# Mutating a nanobody against a plant THAP4-like heme-binding β-barrel protein

The target is a THAP4-like heme-binding β-barrel domain-containing protein from land plants (Embryophyta).

Target sequence: MMMNQETPSSSSSSSSSSSVHPSVLPISFLLGTWKGEGEGGFPTINSFKYGEQLTFSHSPGKPVIAYSQKTWKLASGEPMHAESGYWRPKPDGTIEVVIAQSTGLVEVQKGAYDAEKKVVKLQSEVVGNASKVKEITRTFEIVNGELSYVVQMATKMVTLQPHLKAILKKL

Starting nanobody, numbered sequentially along the chain: QVQLQESGGGLVQPGGSLRLSCAASGDISRFYNLGWYRQSPGKQRELVATINPLFDDGHVYSVKGRFTISRENAKNAWYLQMNSLKPEDTGVYYCHAYGRGSRRSWGQGTQVTVSS

Predicted structure:
């Protein structure tokens, strides 16, 4: 039996902002599909590069964004990792995000957004199914029309340090 | 757990100004949201202003243009500047913080009375 890995994403990058739930509207700059390249590393991990696609979609009238992500090796196209989750912005400028990684790691992320600067900042409340990872933070920002992110990670041995970063263009 | 203490309330004439202060017992720089709420007699507590410490400039929001929120991370404090006060601004003002562990903390409240 073949497992269906399709996310509930759509090509809704052309969706009208008028169909967007009021709670989602302030971060509607994320909606759509973004593709580009990232790089990663850590004091205990050699540097590496990867291709990445992120999809942010929503159902009209729902106060939630569906999020999916996949990565691949740049040279071969071989799949690396994937994750999916839900982003739930609030009217007071805070945001809640849950993420399930294909490795089995789970995150409960909390933070805030700035709709004018097009920035979302997240820090983990929970990092589950993890033997070494203690904390994950994530910052997403639109810079010159491109989606930029930085993921920081802390382990039992290493304080919070950059782990992943990427620049993605909207498809 | 963060403990919050308001100060700066009092009696003021219409058109006057007050500055409320909230002091926190711990570091506020990584809170998701800091704010001020008010409660008039017989009404529910309502949002007045918020500031988001995760952003360098604070990313402030205020329901009324006469009211401005600000913060001082070094003092673990934030403030509500209330100008051009009106009788309808009378009420108990509470500071509020939302931080790690999804914890919400409230101060005990400070009375603001606007009357001639």

All structures and effects on binding here are a prediction model's presumably reasonable guesses, and none has been measured.

## Y32->S

The first candidate puts serine at nanobody position 32, in CDR1. The tyrosine there lies against target K110, G111 and E125 and hydrogen-bonds to E125.

Predicted affinity falls sharply, and the starting design remains the parent. The mutant cannot be placed reliably on the target. Serine keeps a hydroxyl, but is probably too short to reach E125 or cover the surface under the ring.

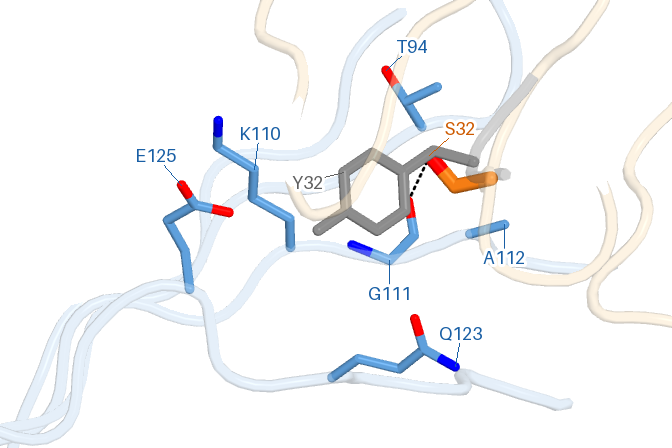
Y32->S near target K110, G111 and E125, with the old side chain in gray, the new one in orange and target residues in blue. These views use one predicted model apiece and draw its polar contacts as dashes; a bond that most other predictions lack is treated as absent in the text.

## R30->H + Y32->Q + S102->N

In CDR1, R30 hydrogen-bonds to target Q123 and forms a salt bridge with E135, while Y32 covers K110, G111 and E125. In CDR3, S102 hydrogen-bonds to target K110.

With histidine, glutamine and asparagine in their places, the nanobody is predicted to bind far worse, so the parent stays. No trustworthy binding geometry emerges. Losing the tyrosine could be enough to explain this, though the three effects cannot be separated.

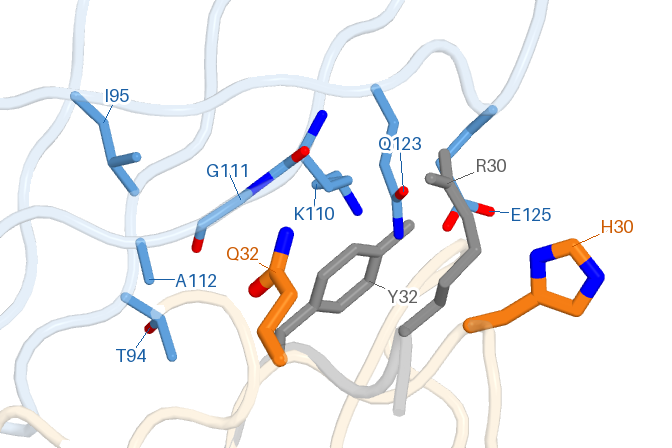
Y32->Q and R30->H, laid onto the parent's pose, near target K110, G111, Q123 and E125.

## N52->L

N52, in CDR2, rests against target A112. Leucine is similar in size but replaces the amide with hydrocarbon.

The predicted effect is positive, and this candidate becomes the parent. L52 touches target G93 as well as A112, and nanobody N33 picks up a hydrogen bond to target D92. Glycine and alanine offer no polar side chain for an amide to pair with, so a nonpolar residue plausibly suits this patch better.

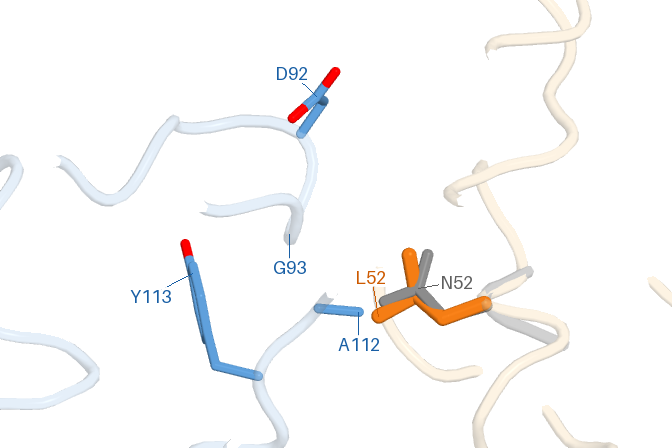
N52->L beside target D92, G93, A112 and Y113.

## R100->G

Glycine removes the side chain of R100, a CDR3 residue that leans on target E125 and hydrogen-bonds to the backbone of S124.

Predicted binding is much weaker, and the arginine is kept. G100 only grazes E125, and nanobody Y98, G101 and S102 lose their respective contacts with target T94, E125 and K110. Such widespread losses suggest that the arginine helps position the loop, or that glycine makes it too flexible.

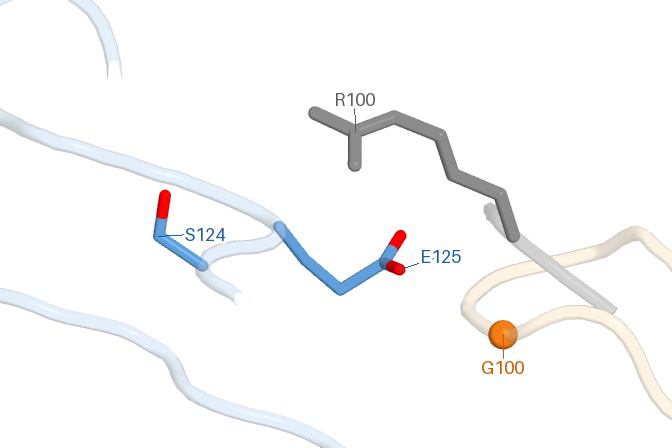
R100->G next to target S124 and E125.

## F55->Y

F55, in CDR2, sits on a patch formed by target A112, Y113, D114, V119 and K121. Tyrosine adds a hydroxyl at the tip of the ring.

This mutation is predicted to be severely damaging and is dropped. The nanobody no longer has a dependable placement on the target. The site may lack room for the longer side chain, or a partner for its hydroxyl.

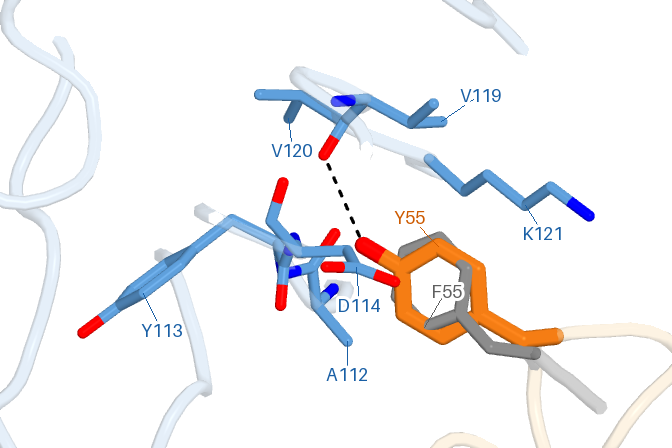
F55->Y among target A112, Y113, D114, V119 and K121.

## G101->R

Arginine brings a positive charge to CDR3 position 101, where the glycine's backbone hydrogen-bonds to target E125.

Predicted affinity is about the same, and the parent is retained. R101 makes the same backbone bond and adds no salt bridge, which suggests that the main chain does the work here.

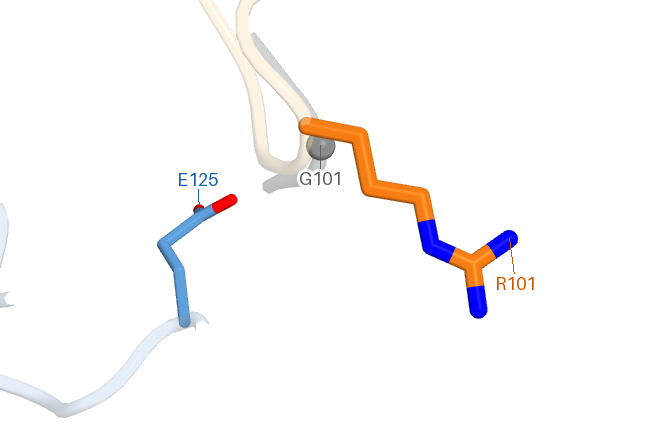
G101->R beside target E125.

## Y32->M

Methionine offers a flexible, nonpolar replacement for Y32, which contacts target K110 and G111 and bonds to E125.

The candidate is predicted to bind much worse and is set aside. M32 still reaches K110 and G111, but both the packing and the hydrogen bond with E125 disappear. Hydrophobic bulk alone seems insufficient.

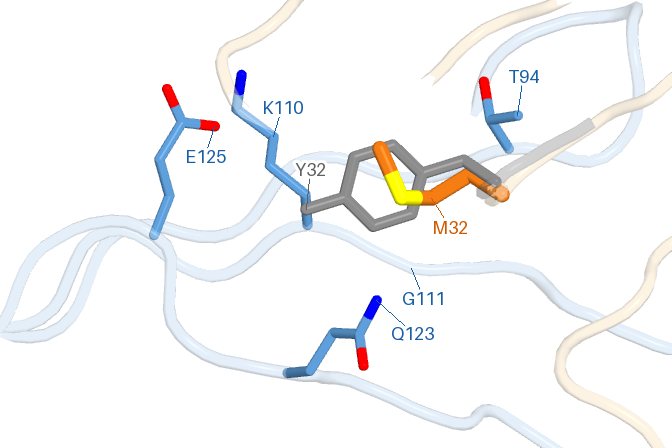
Y32->M with target K110, G111 and E125.

## Y32->P

Proline replaces the same CDR1 tyrosine, over target K110, G111 and E125.

The predicted effect is strongly negative, so Y32 stays. The modelled complex is too uncertain to show contacts. Proline has neither the aromatic ring nor the hydroxyl, and its constrained backbone may also distort the loop.

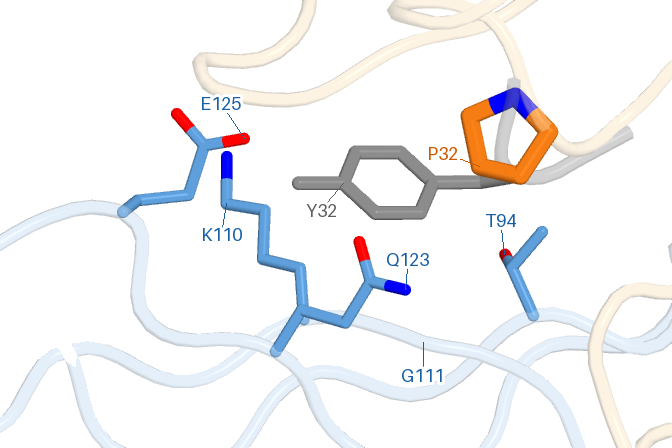
Y32->P, laid onto the parent's pose, near target K110, G111 and E125.

## Y32->F + L52->I + R100->K

These mutations are all conservative. In the parent, Y32 meets target K110, G111 and E125, L52 covers G93 and A112, and R100 engages S124 and E125.

Predicted affinity falls, and none is carried forward. F32 keeps K110 and G111 but loses E125, I52 retains only G93, and K100 trades the arginine's contacts for a salt bridge with target E135. Any of these shifts could contribute. The drop is milder than with Y32->M, hinting that the ring itself has value.

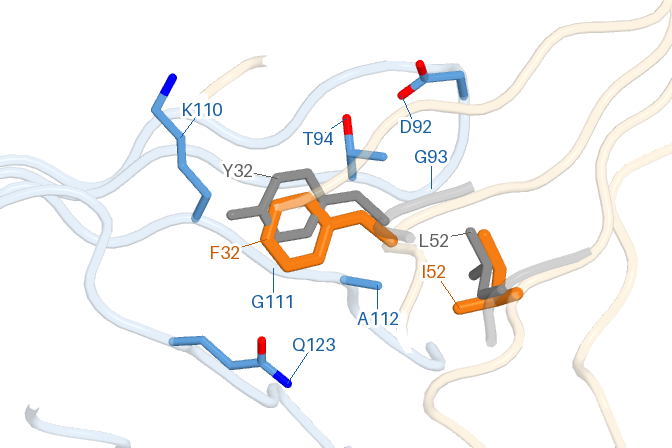
Y32->F and L52->I near target G93, K110, G111 and A112.

## Y32->Q + L54->W + F55->E

Glutamine replaces the tyrosine that bonds to target E125. In CDR2, tryptophan replaces L54, which touches target G111 and makes a backbone hydrogen bond to K121, and glutamate replaces F55 on the patch around A112 and D114.

The combination is predicted to be highly damaging, leaving the parent unchanged. No credible arrangement of the complex is found. Losing Y32 may suffice, although the bulk of W54 or the charge of E55 near target D114 could add to it.

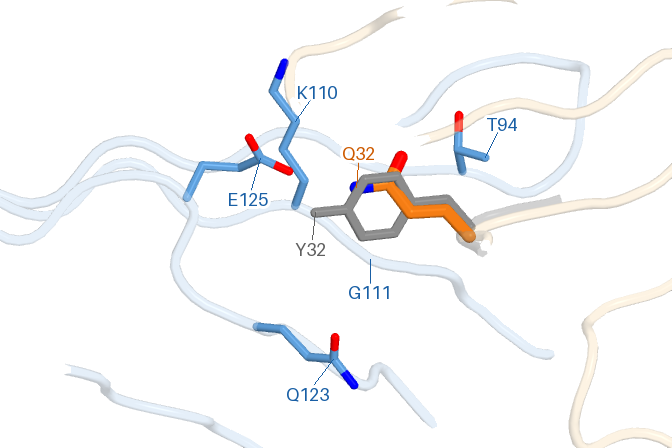
Y32->Q, with the variant laid onto the parent's pose, near target K110, G111 and E125.

## N33->A + F55->L + S102->D

This candidate changes every CDR. N33 hydrogen-bonds to target D92 and touches T94, F55 covers A112, Y113, D114, V119 and K121, and S102 bonds to K110.

Predicted binding is stronger, and all three mutations pass into the new parent. L55 keeps the phenylalanine's contacts except V119, A33 merely brushes D92 and T94, and D102 sits near target E96, a like charge. Elsewhere, nanobody D56 gains a salt bridge with target K121 as L54 loses its backbone bond to that lysine, and Y32 shifts its packing from G111 and E125 to Q123.

Smaller side chains at 33 and 55 may let the loops settle differently, but the contacts do not clearly explain the gain, and no single mutation can be credited.

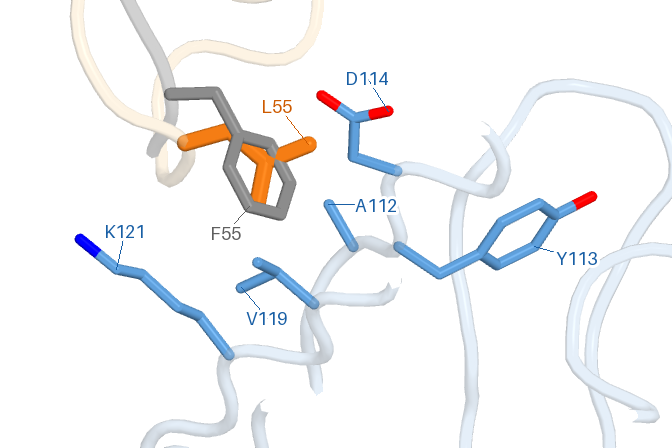
F55->L among target A112, Y113, D114, V119 and K121.

## D56->L

Leucine removes the charge of D56, the CDR2 residue now paired with target K121.

The mutation is predicted to be tolerated, with no real gain, so the parent keeps D56. L56 makes no lasting contact with the target. The salt bridge apparently contributes little, as is common for ion pairs exposed to water.

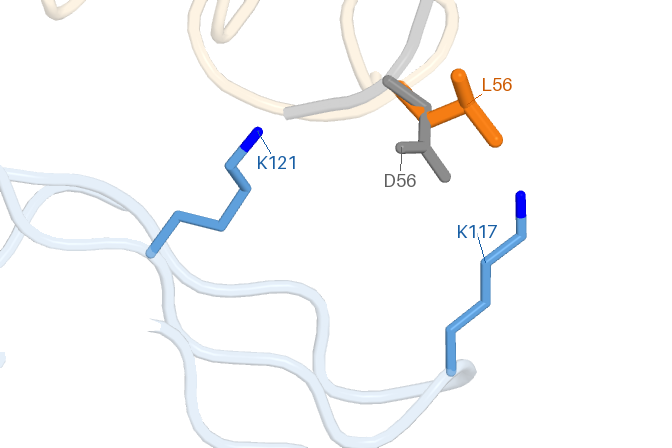
D56->L near target K117 and K121.

## L54->I

L54 now lies against target G111 and Q123. Isoleucine moves the side chain's branch closer to the backbone.

Predicted affinity hardly moves, and the parent stands. I54 keeps both contacts and adds A112. Nanobody Y32 regains its packing against target E125, while D57 approaches the like-charged target D114. These small changes may cancel, or either aliphatic shape may simply fit.

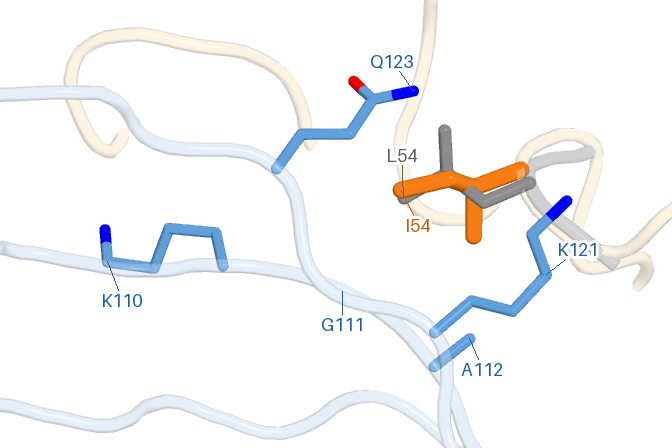
L54->I beside target G111, A112, K121 and Q123.

## Y98->R

Y98, in CDR3, rests on target T94 and, in this parent, hydrogen-bonds to E96. Arginine swaps its ring for a long, positively charged side chain.

Predicted binding weakens greatly, and the tyrosine is retained. R98 forms salt bridges with target D92 and E96 and a hydrogen bond to T94, but nanobody Y32 loses target Q123 and R100 loses its bond to the S124 backbone. The new ion pairs probably fail to repay the lost ring packing and the disturbance elsewhere.

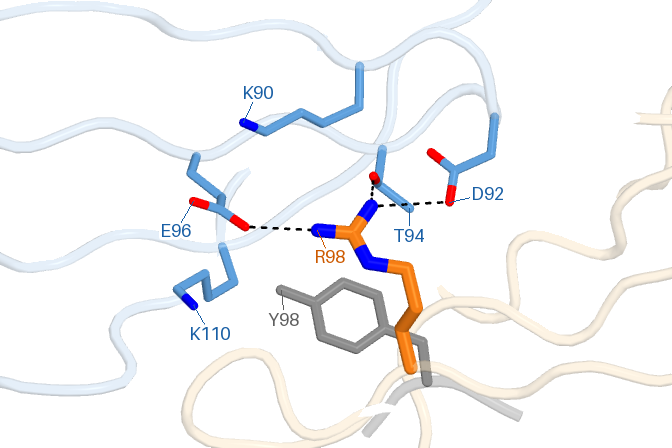
Y98->R near target D92, T94 and E96.

## D57->T

Threonine removes the charge of D57 in CDR2. This aspartate has no persistent target contact in the parent, although in the starting design it pairs with target K117 and lies close to D114.

The mutation is predicted to be advantageous and is carried forward. T57 only skims D114 and K117, while nanobody D56 loses its salt bridge with target K121 and H59 loses contact with D114. Relief of repulsion near D114 is a possible reason, but the contacts alone do not account for the improvement.

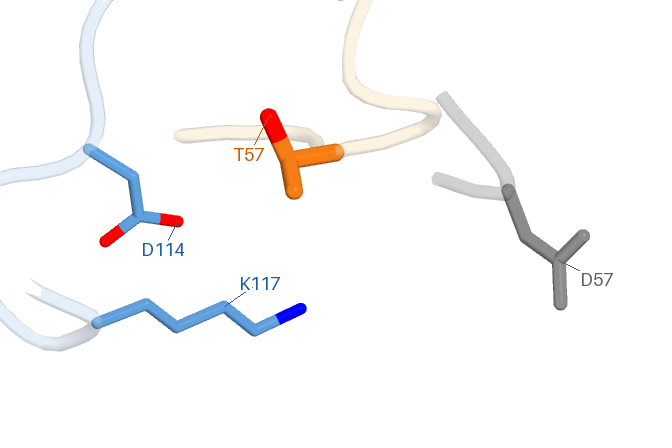
D57->T near target D114 and K117, with the old binder laid onto the new pose.

## The resulting nanobody

The best design carries N33->A + N52->L + F55->L + D57->T + S102->D. It is predicted to bind far better than the starting nanobody, and its interface is modelled with confidence.

Final sequence: QVQLQESGGGLVQPGGSLRLSCAASGDISRFYALGWYRQSPGKQRELVATILPLLDTGHVYSVKGRFTISRENAKNAWYLQMNSLKPEDTGVYYCHAYGRGDRRSWGQGTQVTVSS

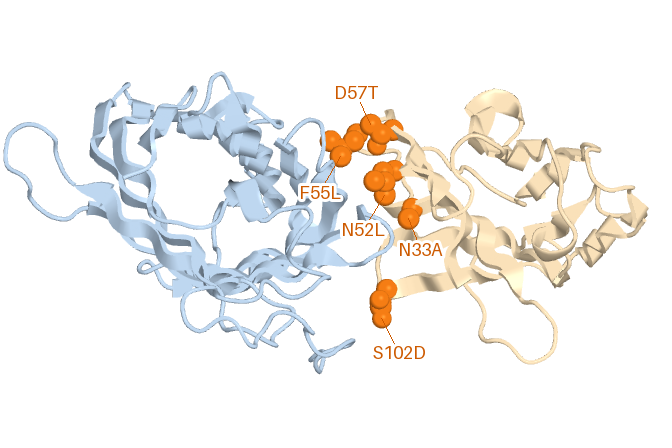
The whole final complex, with the target in pale blue, the nanobody in pale orange and the side chains that differ from the start as orange spheres.

## What this target wants from a binder

The predictions favor aliphatic side chains in CDR2, laid across the target's strands: L52 on G93 and A112, L54 on G111, K121 and Q123, and L55 on A112, Y113, D114 and K121. Isoleucine serves about equally at 54. Position 55 accepts leucine or phenylalanine, whereas tyrosine is strongly disfavored. At 57, neutral threonine is preferred to aspartate.

Target E125 is the main polar anchor in the models, engaged by nanobody Y32, R100 and the backbone of G101. Tyrosine is favored at 32, where its ring meets target K110 and its hydroxyl can reach E125, and every candidate that replaces it is predicted to bind worse. The predictions also favor keeping arginine at 100 and tyrosine at 98, over target T94. Framework L47 and CDR2 T50 contact target D92, though their preferences are untested.

The changes to avoid, on these predictions, are replacing Y32, cutting R100 back to glycine, adding a polar tip at 55 and trading the ring of Y98 for salt bridges.